# Nanobody design against a Sutterella wadsworthensis response regulator

Target, a response regulator transcription factor (possibly a single domain of it): MTAKPLIRIVDDDEALTASSAMLLEAMGWDVAVWHSGGAFLDEADLMRPGCLVLDVRMPGLTGLDVQAELERRGSNLPILFLSAHGSHSDGCACHAPRRSRLSRKTR

Starting nanobody (VHH): QVQLQESGGGLVQPGGSLRLSCAASGSTSNIFVMGWYRQAPGKQRELVAAIARSGGTIYADSVKGRFTISRDNAKNTVYLQMNSLKPEDTAVYYCTALARGAVGGYWGQGTQVTVSS

Structure prediction before any mutation:
């Protein structure tokens, strides 16, 4: 284990990302936040191991637009999508929440 | 590129009060949340309180009703008013700030709060 995993959060909701990032950092995770897909794609280090927590519905580039661009760049960064229904992630692998030691939830 | 300057720690008796301050300087435009963690000897650090730029607040259950976080928009400064202090509040308190795009938070040097008779 040479690098601590990085949780990347991309979501335009400042209050939600503030609470999520502070809580994840309290649990010991390294976290980085962007409030738009464009800023993320322009600035993020995609090489460090970890994951991407990605809001589906954002102004400008959507979560699916970001996913498509990451695929075009050849990134294998795992993506956890957040939707307006947040609590329904266990029915689709693209929605499943993840923790460092947890199993995925699927429907 | 963000510096955090903490103040206000010290020694206080149980039941007393302290007010911590943390001023942010440097490239502060991307800061979207500021807050406080604490770490007591031999324990993991824990979130105490945070306040988002939008005004939303978070408190640890152990401090709700006793601690109040607030923000001075003009000074890029957050305050933690700590009332009804208990010995278990004894810890080093770290101001933190999260900025868009930064990996992890910026941290102050820490200020000691000791609650002891």
């Amino acid at each position: 284990m040479t690098a601590k995993p990085l949780i990347r959060i991309v979501d335009d909701d400042e209050a939600l990302t503030a609470s999520s990032a502070m809580l994840l950092e309290a649990m010991g995770w390294d976290v980085a936040v962007w409030h738009s897909g464009g800023a993320f794609l322009d600035e993020a280090d995609l090489m460090r191991p970890g994951c991407l927590v990605l809001d589906v519905r954002m102004p400008g580039l959507t979560g699916l637009d970001v996913q498509a661009e990451l695929e075009r760049r050849g990134s294998n960064l795992p993506i956890l999508f957040l939707s307006a229904h947040g609590s329904h992630s266990d029915g689709c692998a693209c929605h499943a929440p993840r923790r460092s030691r947890l199993s995925r939830k699927t429907r | 590129q963000v510096q955090l300057q903490e103040s206000g720690g010290g020694l206080v008796q149980p039941g007393g009060s302290l007010r911590l301050s943390c001023a942010a300087s440097g490239s502060t435009s991307n800061i979207f949340v500021m807050g406080w963690y604490r770490q007591a000897p031999g324990k993991q650090r824990e979130l105490v309180a945070a306040i988002a730029r939008s005004g939303g607040t978070i408190y640890a259950d152990s401090v709700k009703g006793r601690f109040t976080i607030s923000r001075d928009n003009a000074k890029n400064t957050v305050y933690l008013q700590m009332n009804s202090l208990k010995p278990e509040d004894t810890a080093v308190y770290y101001c933190t700030a999260l900025a868009r795009g930064a990996v992890g938070g910026y941290w102050g040097q820490g200020t000691q709060v000791t609650v002891s008779s």

The site combined a helical face of the target (E14, A15, T17, A18, S19, A21, M22, E25) with strand residues L6 and V31 to W34. Loop residues D30 and H35 lay beside these, and E43 sat on another helix. Numbering is sequential along each chain, with no antibody scheme applied.

All structures and outcomes here were predicted by a model, and none was measured. Each trial made replacements in the nanobody and was compared with the reference, the best design up to that point.

## The target strand and its flanks

Trial 1 made the replacement G101Y in CDR3, where the glycine formed a backbone-to-backbone hydrogen bond with target V33. The variant was far inferior by the score, and the model could not place it with confidence. A bulky ring may have been hard to fit where two backbones ran so close.

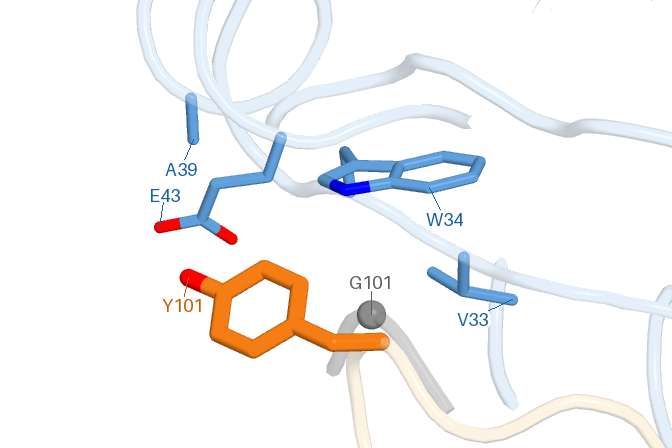
G101Y beside target V33, W34, A39 and E43, with the old side chain gray, the new one orange and target residues blue. Only one of the repeated predictions is pictured each time, with dashes for its possible hydrogen bonds; only those that persist from model to model count as bonds in the text.

Trial 2 combined R53H in CDR2 with R100K in CDR3. The arginines had formed salt bridges with target E14 and E43, respectively. The pair was predicted to weaken binding. H53 only grazed E14, and K100 lay against target H35. Losing both bridges was a plausible cause, though the cost could not be divided between them.

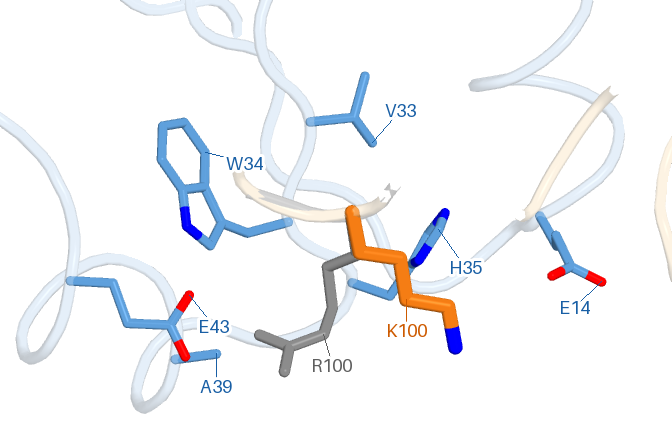
R100K with target E14, V33, W34, H35, A39 and E43.

Trial 3 paired A99Y and G101K in CDR3. A99 had no lasting target contact, while G101 bonded to the backbone of target V33. Predicted binding fell sharply, and no reliable pose emerged. Two larger side chains may have crowded the loop.

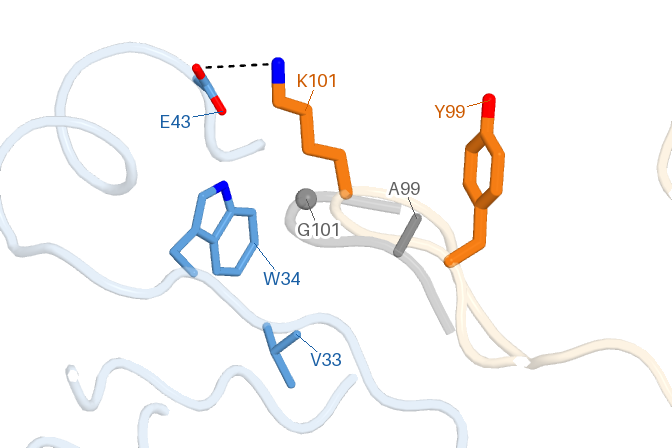
G101K and A99Y near target V33, W34 and E43.

Trial 4 introduced F32N in CDR1 and I58T in CDR2. F32 had rested on target E14, A18, V33 and H35, and I58 on target S19. By the score, this design was far inferior. Its placement was uncertain, perhaps because two hydrophobic contacts had been traded for smaller, polar side chains.

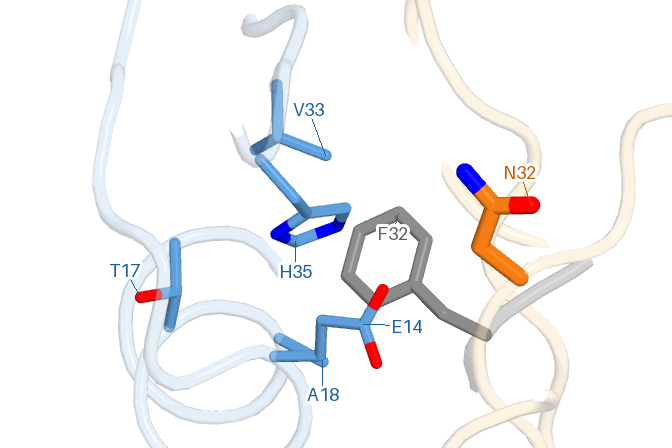
F32N among target E14, T17, A18, V33 and H35.

Trial 5 tested R100Y, replacing the arginine that paired with target E43. The score was essentially unchanged. Y100 lay along target V33, W34 and H35, while nanobody F32 lost contact with H35. Either the ring's packing made up for the salt bridge or the bridge had contributed little.

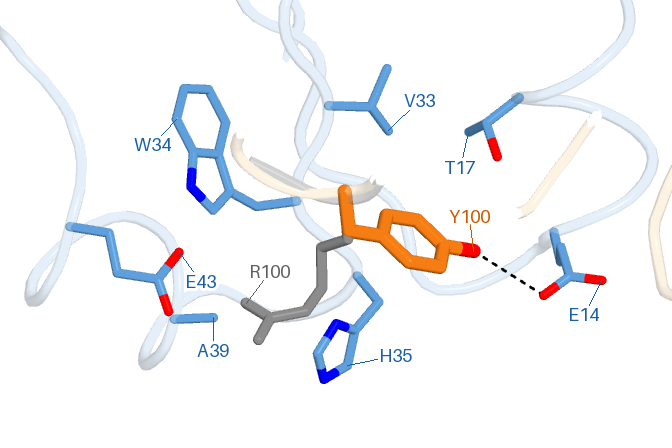
R100Y with target E14, T17, V33 to H35, A39 and E43.

Trial 6 made A102T in CDR3, where the alanine only brushed target V31 and A32. The replacement was predicted to strengthen binding, and the design became the reference. T102 touched the same residues just as lightly, so the contacts did not explain the gain.

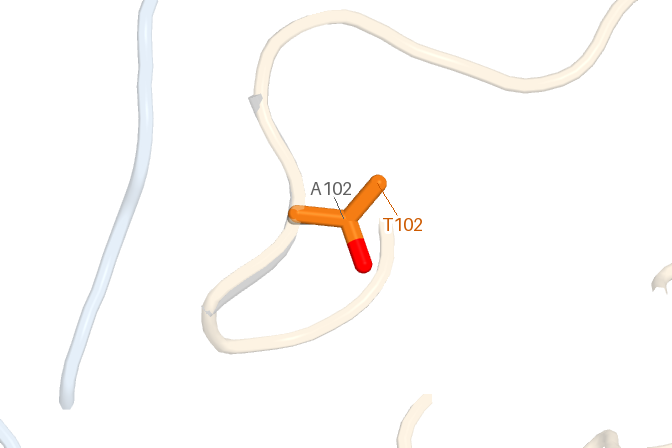
A102T, with no target residue near enough to be drawn.

## The helical face and neighboring contacts

Trial 7 joined V33L in CDR1 with T102Y. Nanobody V33 had sat against target A18 and M22, and T102 had skimmed target V31 and A32. The result was far inferior by the score, with no dependable pose. The leucine may have overfilled a tight spot against the helix, but the tyrosine could equally have been responsible.

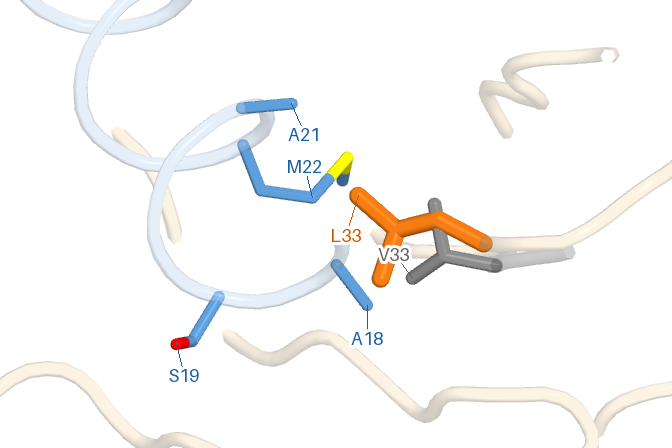
V33L laid onto the earlier design's pose, with target A18, S19, A21 and M22.

Trial 8 made F32S and G35Y, both in CDR1. F32 had contacted target E14, T17, A18, V33 and H35, whereas G35 scarcely reached target M22. Binding was predicted to weaken greatly, and the model settled on no convincing complex. Removing one ring and forcing another into a glycine's space could each have disrupted the fit.

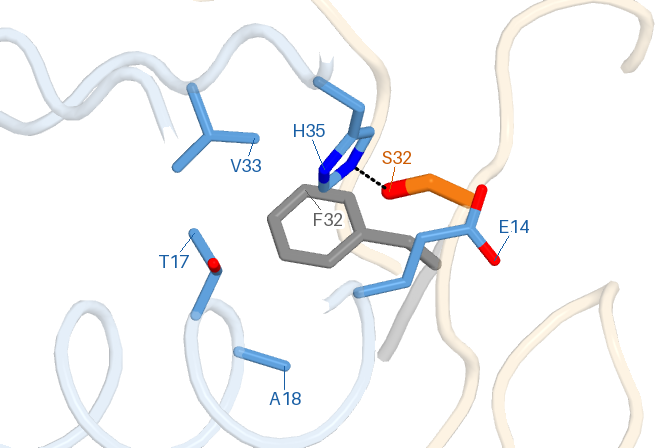
F32S among target E14, T17, A18, V33 and H35.

Trial 9 combined N30R in CDR1 with L98K in CDR3. N30 had no consistent partner, and L98 lay on target A21 and M22. This design was superior by the score and became the reference, with T102 retained. R30 formed a salt bridge with target E43. K98 packed against target A21, E25 and V31, paired with E25 and hydrogen-bonded to the V31 backbone, although nanobody G104 lost its own bond to V31. Both new positive charges found acidic partners, which probably helped, but this trial could not separate their effects.

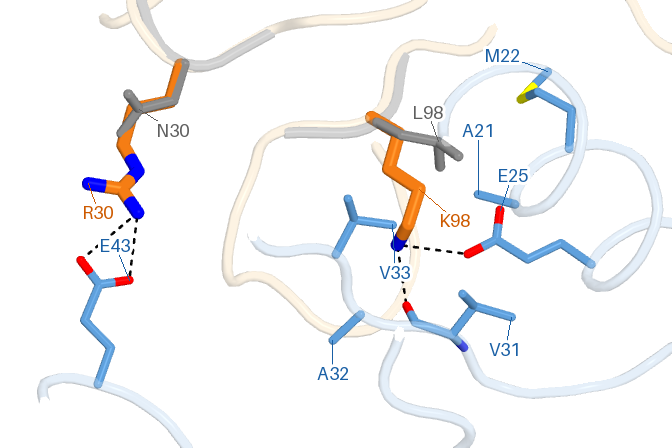
L98K and N30R with target A21, M22, E25, V31 to V33 and E43.

Trial 10 tested A52V in CDR2, where the alanine made only glancing contact with target E14, A15 and A18. Predicted binding strengthened, and V52 joined R30, K98 and T102 in the reference. The valine packed against E14 and A15, probably filling a shallow gap on the helix. Elsewhere, R100 engaged target W34 and E43, while F32 drew away from target E14 and T17, and nanobody V33 from target M22.

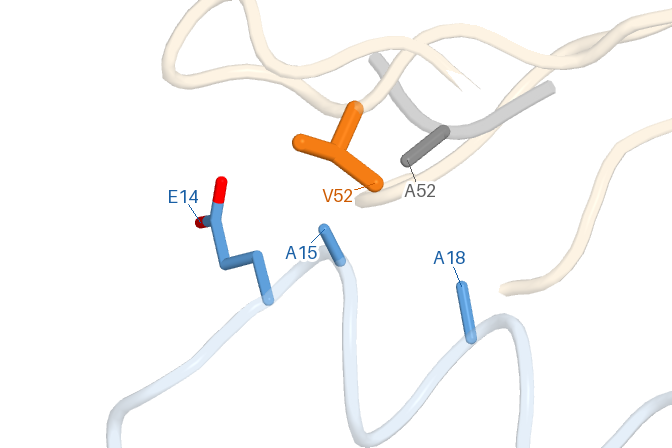
A52V against target E14, A15 and A18.

## CDR3 beside target W34 and E43

Trial 11 made G101R, at the glycine bonded to the backbone of target V33. The variant was inferior by the score. R101 kept that bond, lay against target W34 and formed a salt bridge with target E43. However, R30 and R100 both lost their bridges to E43, and R100 left W34. The new arginine seemed to displace existing contacts, another sign that this position had little use for a large side chain.

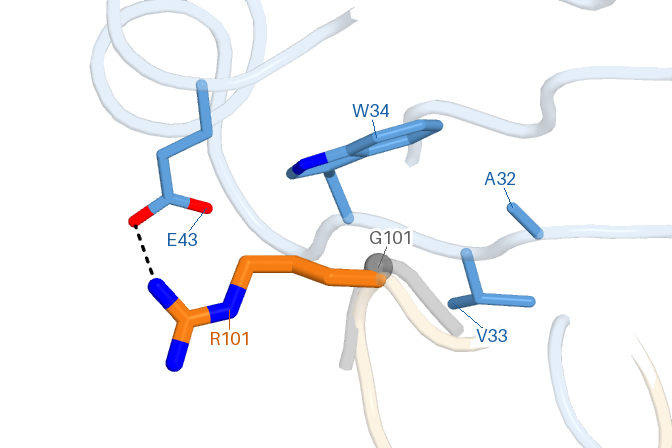
G101R with target A32, V33, W34 and E43.

Trial 12 paired R100E with T102V. R100 had contacted target W34 and bridged to E43, and T102 lightly touched target V31 and A32. Predicted binding stayed about level, so the reference stood. E100 packed on target W34 and H35 and bonded to the H35 backbone, while V102 remained peripheral. Nanobody V103 gained contact with target L6, and G104 recovered its backbone bond to target V31, which may have offset the lost bridge.

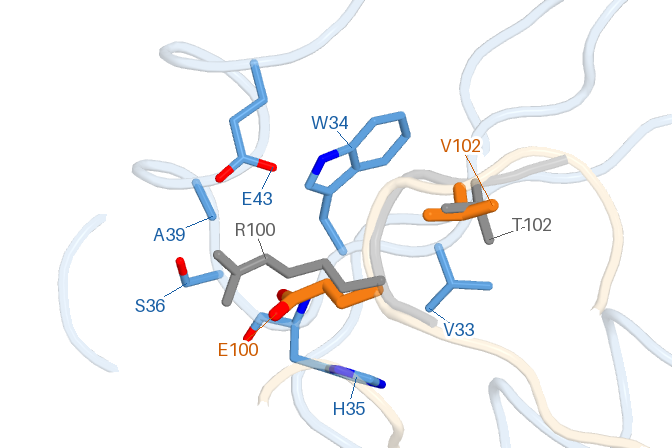
R100E and T102V with target V33 to S36, A39 and E43.

Trial 13 tested R100E alone, again removing the arginine that met target W34 and E43. The design was comparable by the score and was not adopted. E100 leaned on target H35 and hydrogen-bonded to it. Tolerance of a reversed charge suggested that this salt bridge was dispensable, and the similar result in trial 12 implied that T102V mattered little.

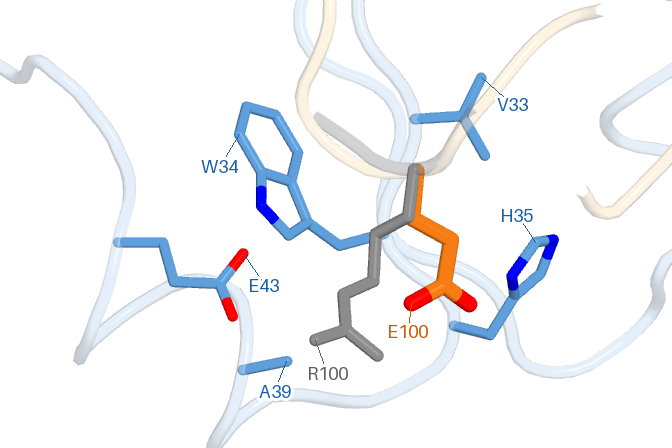
R100E with target V33, W34, H35, A39 and E43.

## Contacts from target E14 across to E43

Trial 14 made V52D, where the valine sat on target E14 and A15. The replacement was predicted to weaken binding. D52 touched only A15, and nanobody R53 and S54 lost hydrogen bonds to E14, despite some new contacts with target T17 and M22 elsewhere. A carboxylate was probably a poor match for an alanine surface beside a glutamate.

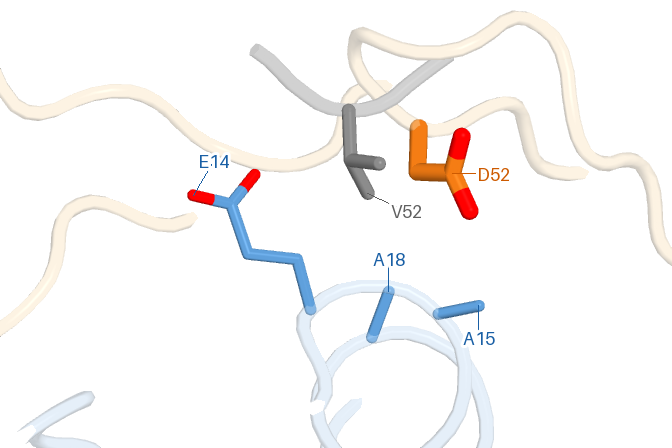
V52D against target E14, A15 and A18.

Trial 15 introduced F32E, replacing the ring that lay on target A18, V33 and H35. By the score, the variant was far inferior. E32 hydrogen-bonded to H35 and packed against it, but reached neither A18 nor V33, and nanobody V52, R53 and K98 each lost a contact with the helix. This single replacement suggested that the ring's hydrophobic bridge between helix and strand supported the wider interface.

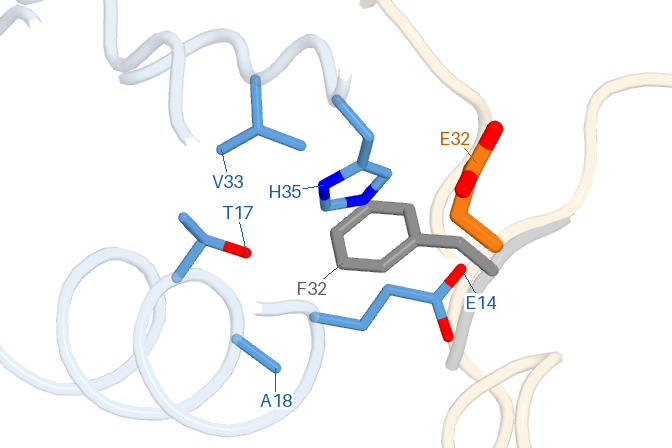
F32E among target E14, T17, A18, V33 and H35.

Trial 16 tested K98V. The lysine had rested on target A21, paired with E25 and bonded to the V31 backbone. A large loss of binding was predicted. V98 hardly reached target M22 and E25, and R100 lost its hold on target W34 and E43. Valine had neither the length nor the charge to link helix and strand, which likely explained the drop.

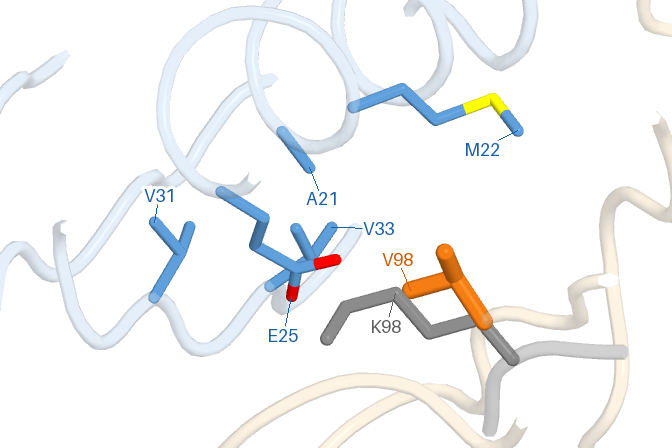
K98V with target A21, M22, E25, V31 and V33.

Trial 17 made R100P, at the arginine contacting target W34 and E43. The design proved inferior by the score. P100 only skirted target V33 and H35, and R53 and S54 lost hydrogen bonds to target E14. Tyrosine and glutamate had been tolerated here, so proline's short reach or constrained backbone was a likelier cause than the missing charge.

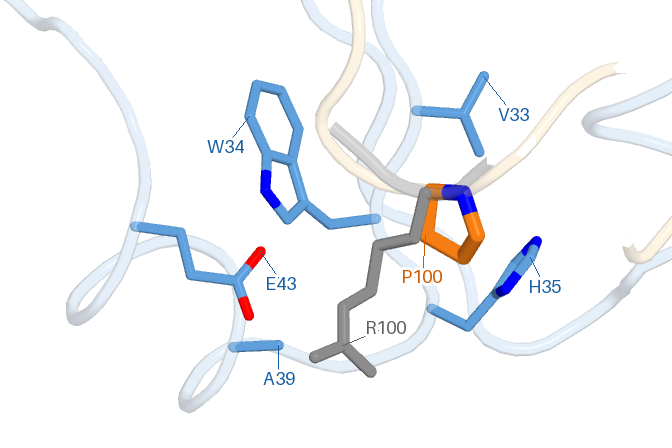
R100P with target V33, W34, H35, A39 and E43.

Trial 18 tested R30H, replacing the CDR1 arginine that bridged to target E43. Predicted binding changed little, and the reference was kept. H30 found no stable partner, so the bridge appeared to add little. Together with trial 16, this pointed toward K98 as the likelier source of the gain in trial 9.

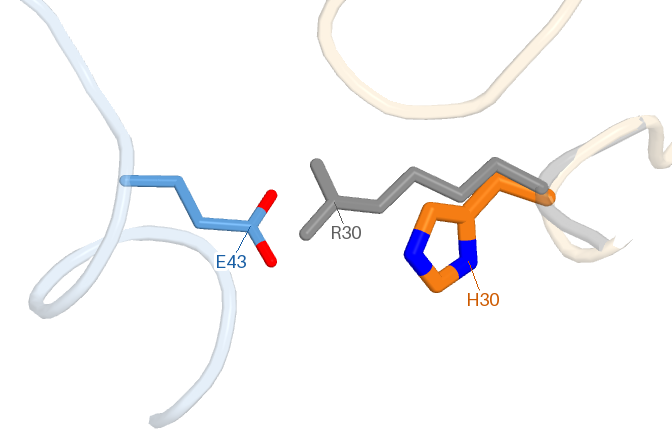
R30H near target E43.

Trial 19 made V52K, at the valine resting on target E14 and A15. It was predicted to weaken binding severely. K52 lay on target A15 and A18 without forming a salt bridge to E14, and R53 and S54 lost hydrogen bonds to that glutamate. As with aspartate, a charged side chain seemed to unsettle CDR2 on this small patch.

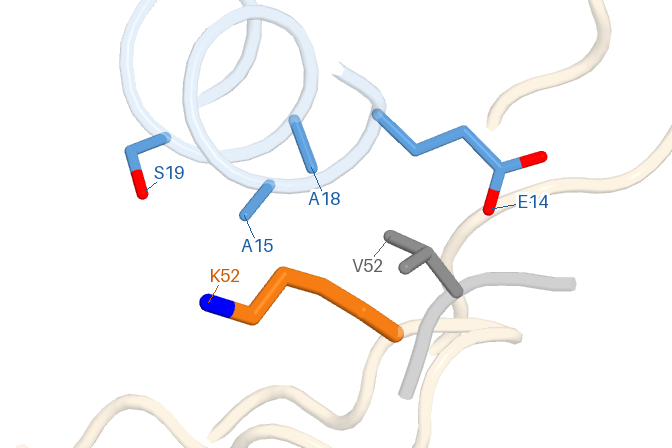
V52K against target E14, A15, A18 and S19.

## The design and what the target favored

The best design was the reference from trial 10, carrying N30R, A52V, L98K and A102T. It was far superior to the start by the score, and its interface was modelled with confidence.

Final nanobody: QVQLQESGGGLVQPGGSLRLSCAASGSTSRIFVMGWYRQAPGKQRELVAAIVRSGGTIYADSVKGRFTISRDNAKNTVYLQMNSLKPEDTAVYYCTAKARGTVGGYWGQGTQVTVSS

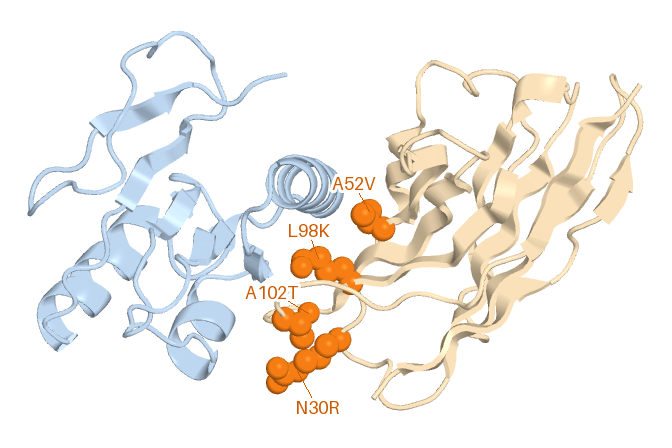
The whole final complex, with the target pale blue, the nanobody pale orange and side chains that differ from the start as orange spheres.

The predictions favored three main side chains on the nanobody. At position 32, a large hydrophobic ring spanned target A18, V33 and H35. At 98, a long, positive side chain reached both target E25 and the V31 backbone. At 52, a compact hydrophobic residue sat on target E14 and A15, allowing neighboring R53 and S54 to bond to E14. Glycine was preferred at 101, against the backbone of target V33, and threonine beat alanine at 102 for reasons the contacts did not reveal.

Salt bridges to target E43 appeared optional: nanobody position 30 accepted histidine, and 100 accepted tyrosine or glutamate. The predictions argued against small polar or acidic residues at 32, either charge at 52, a short hydrophobic residue at 98, proline at 100 and large side chains at 101.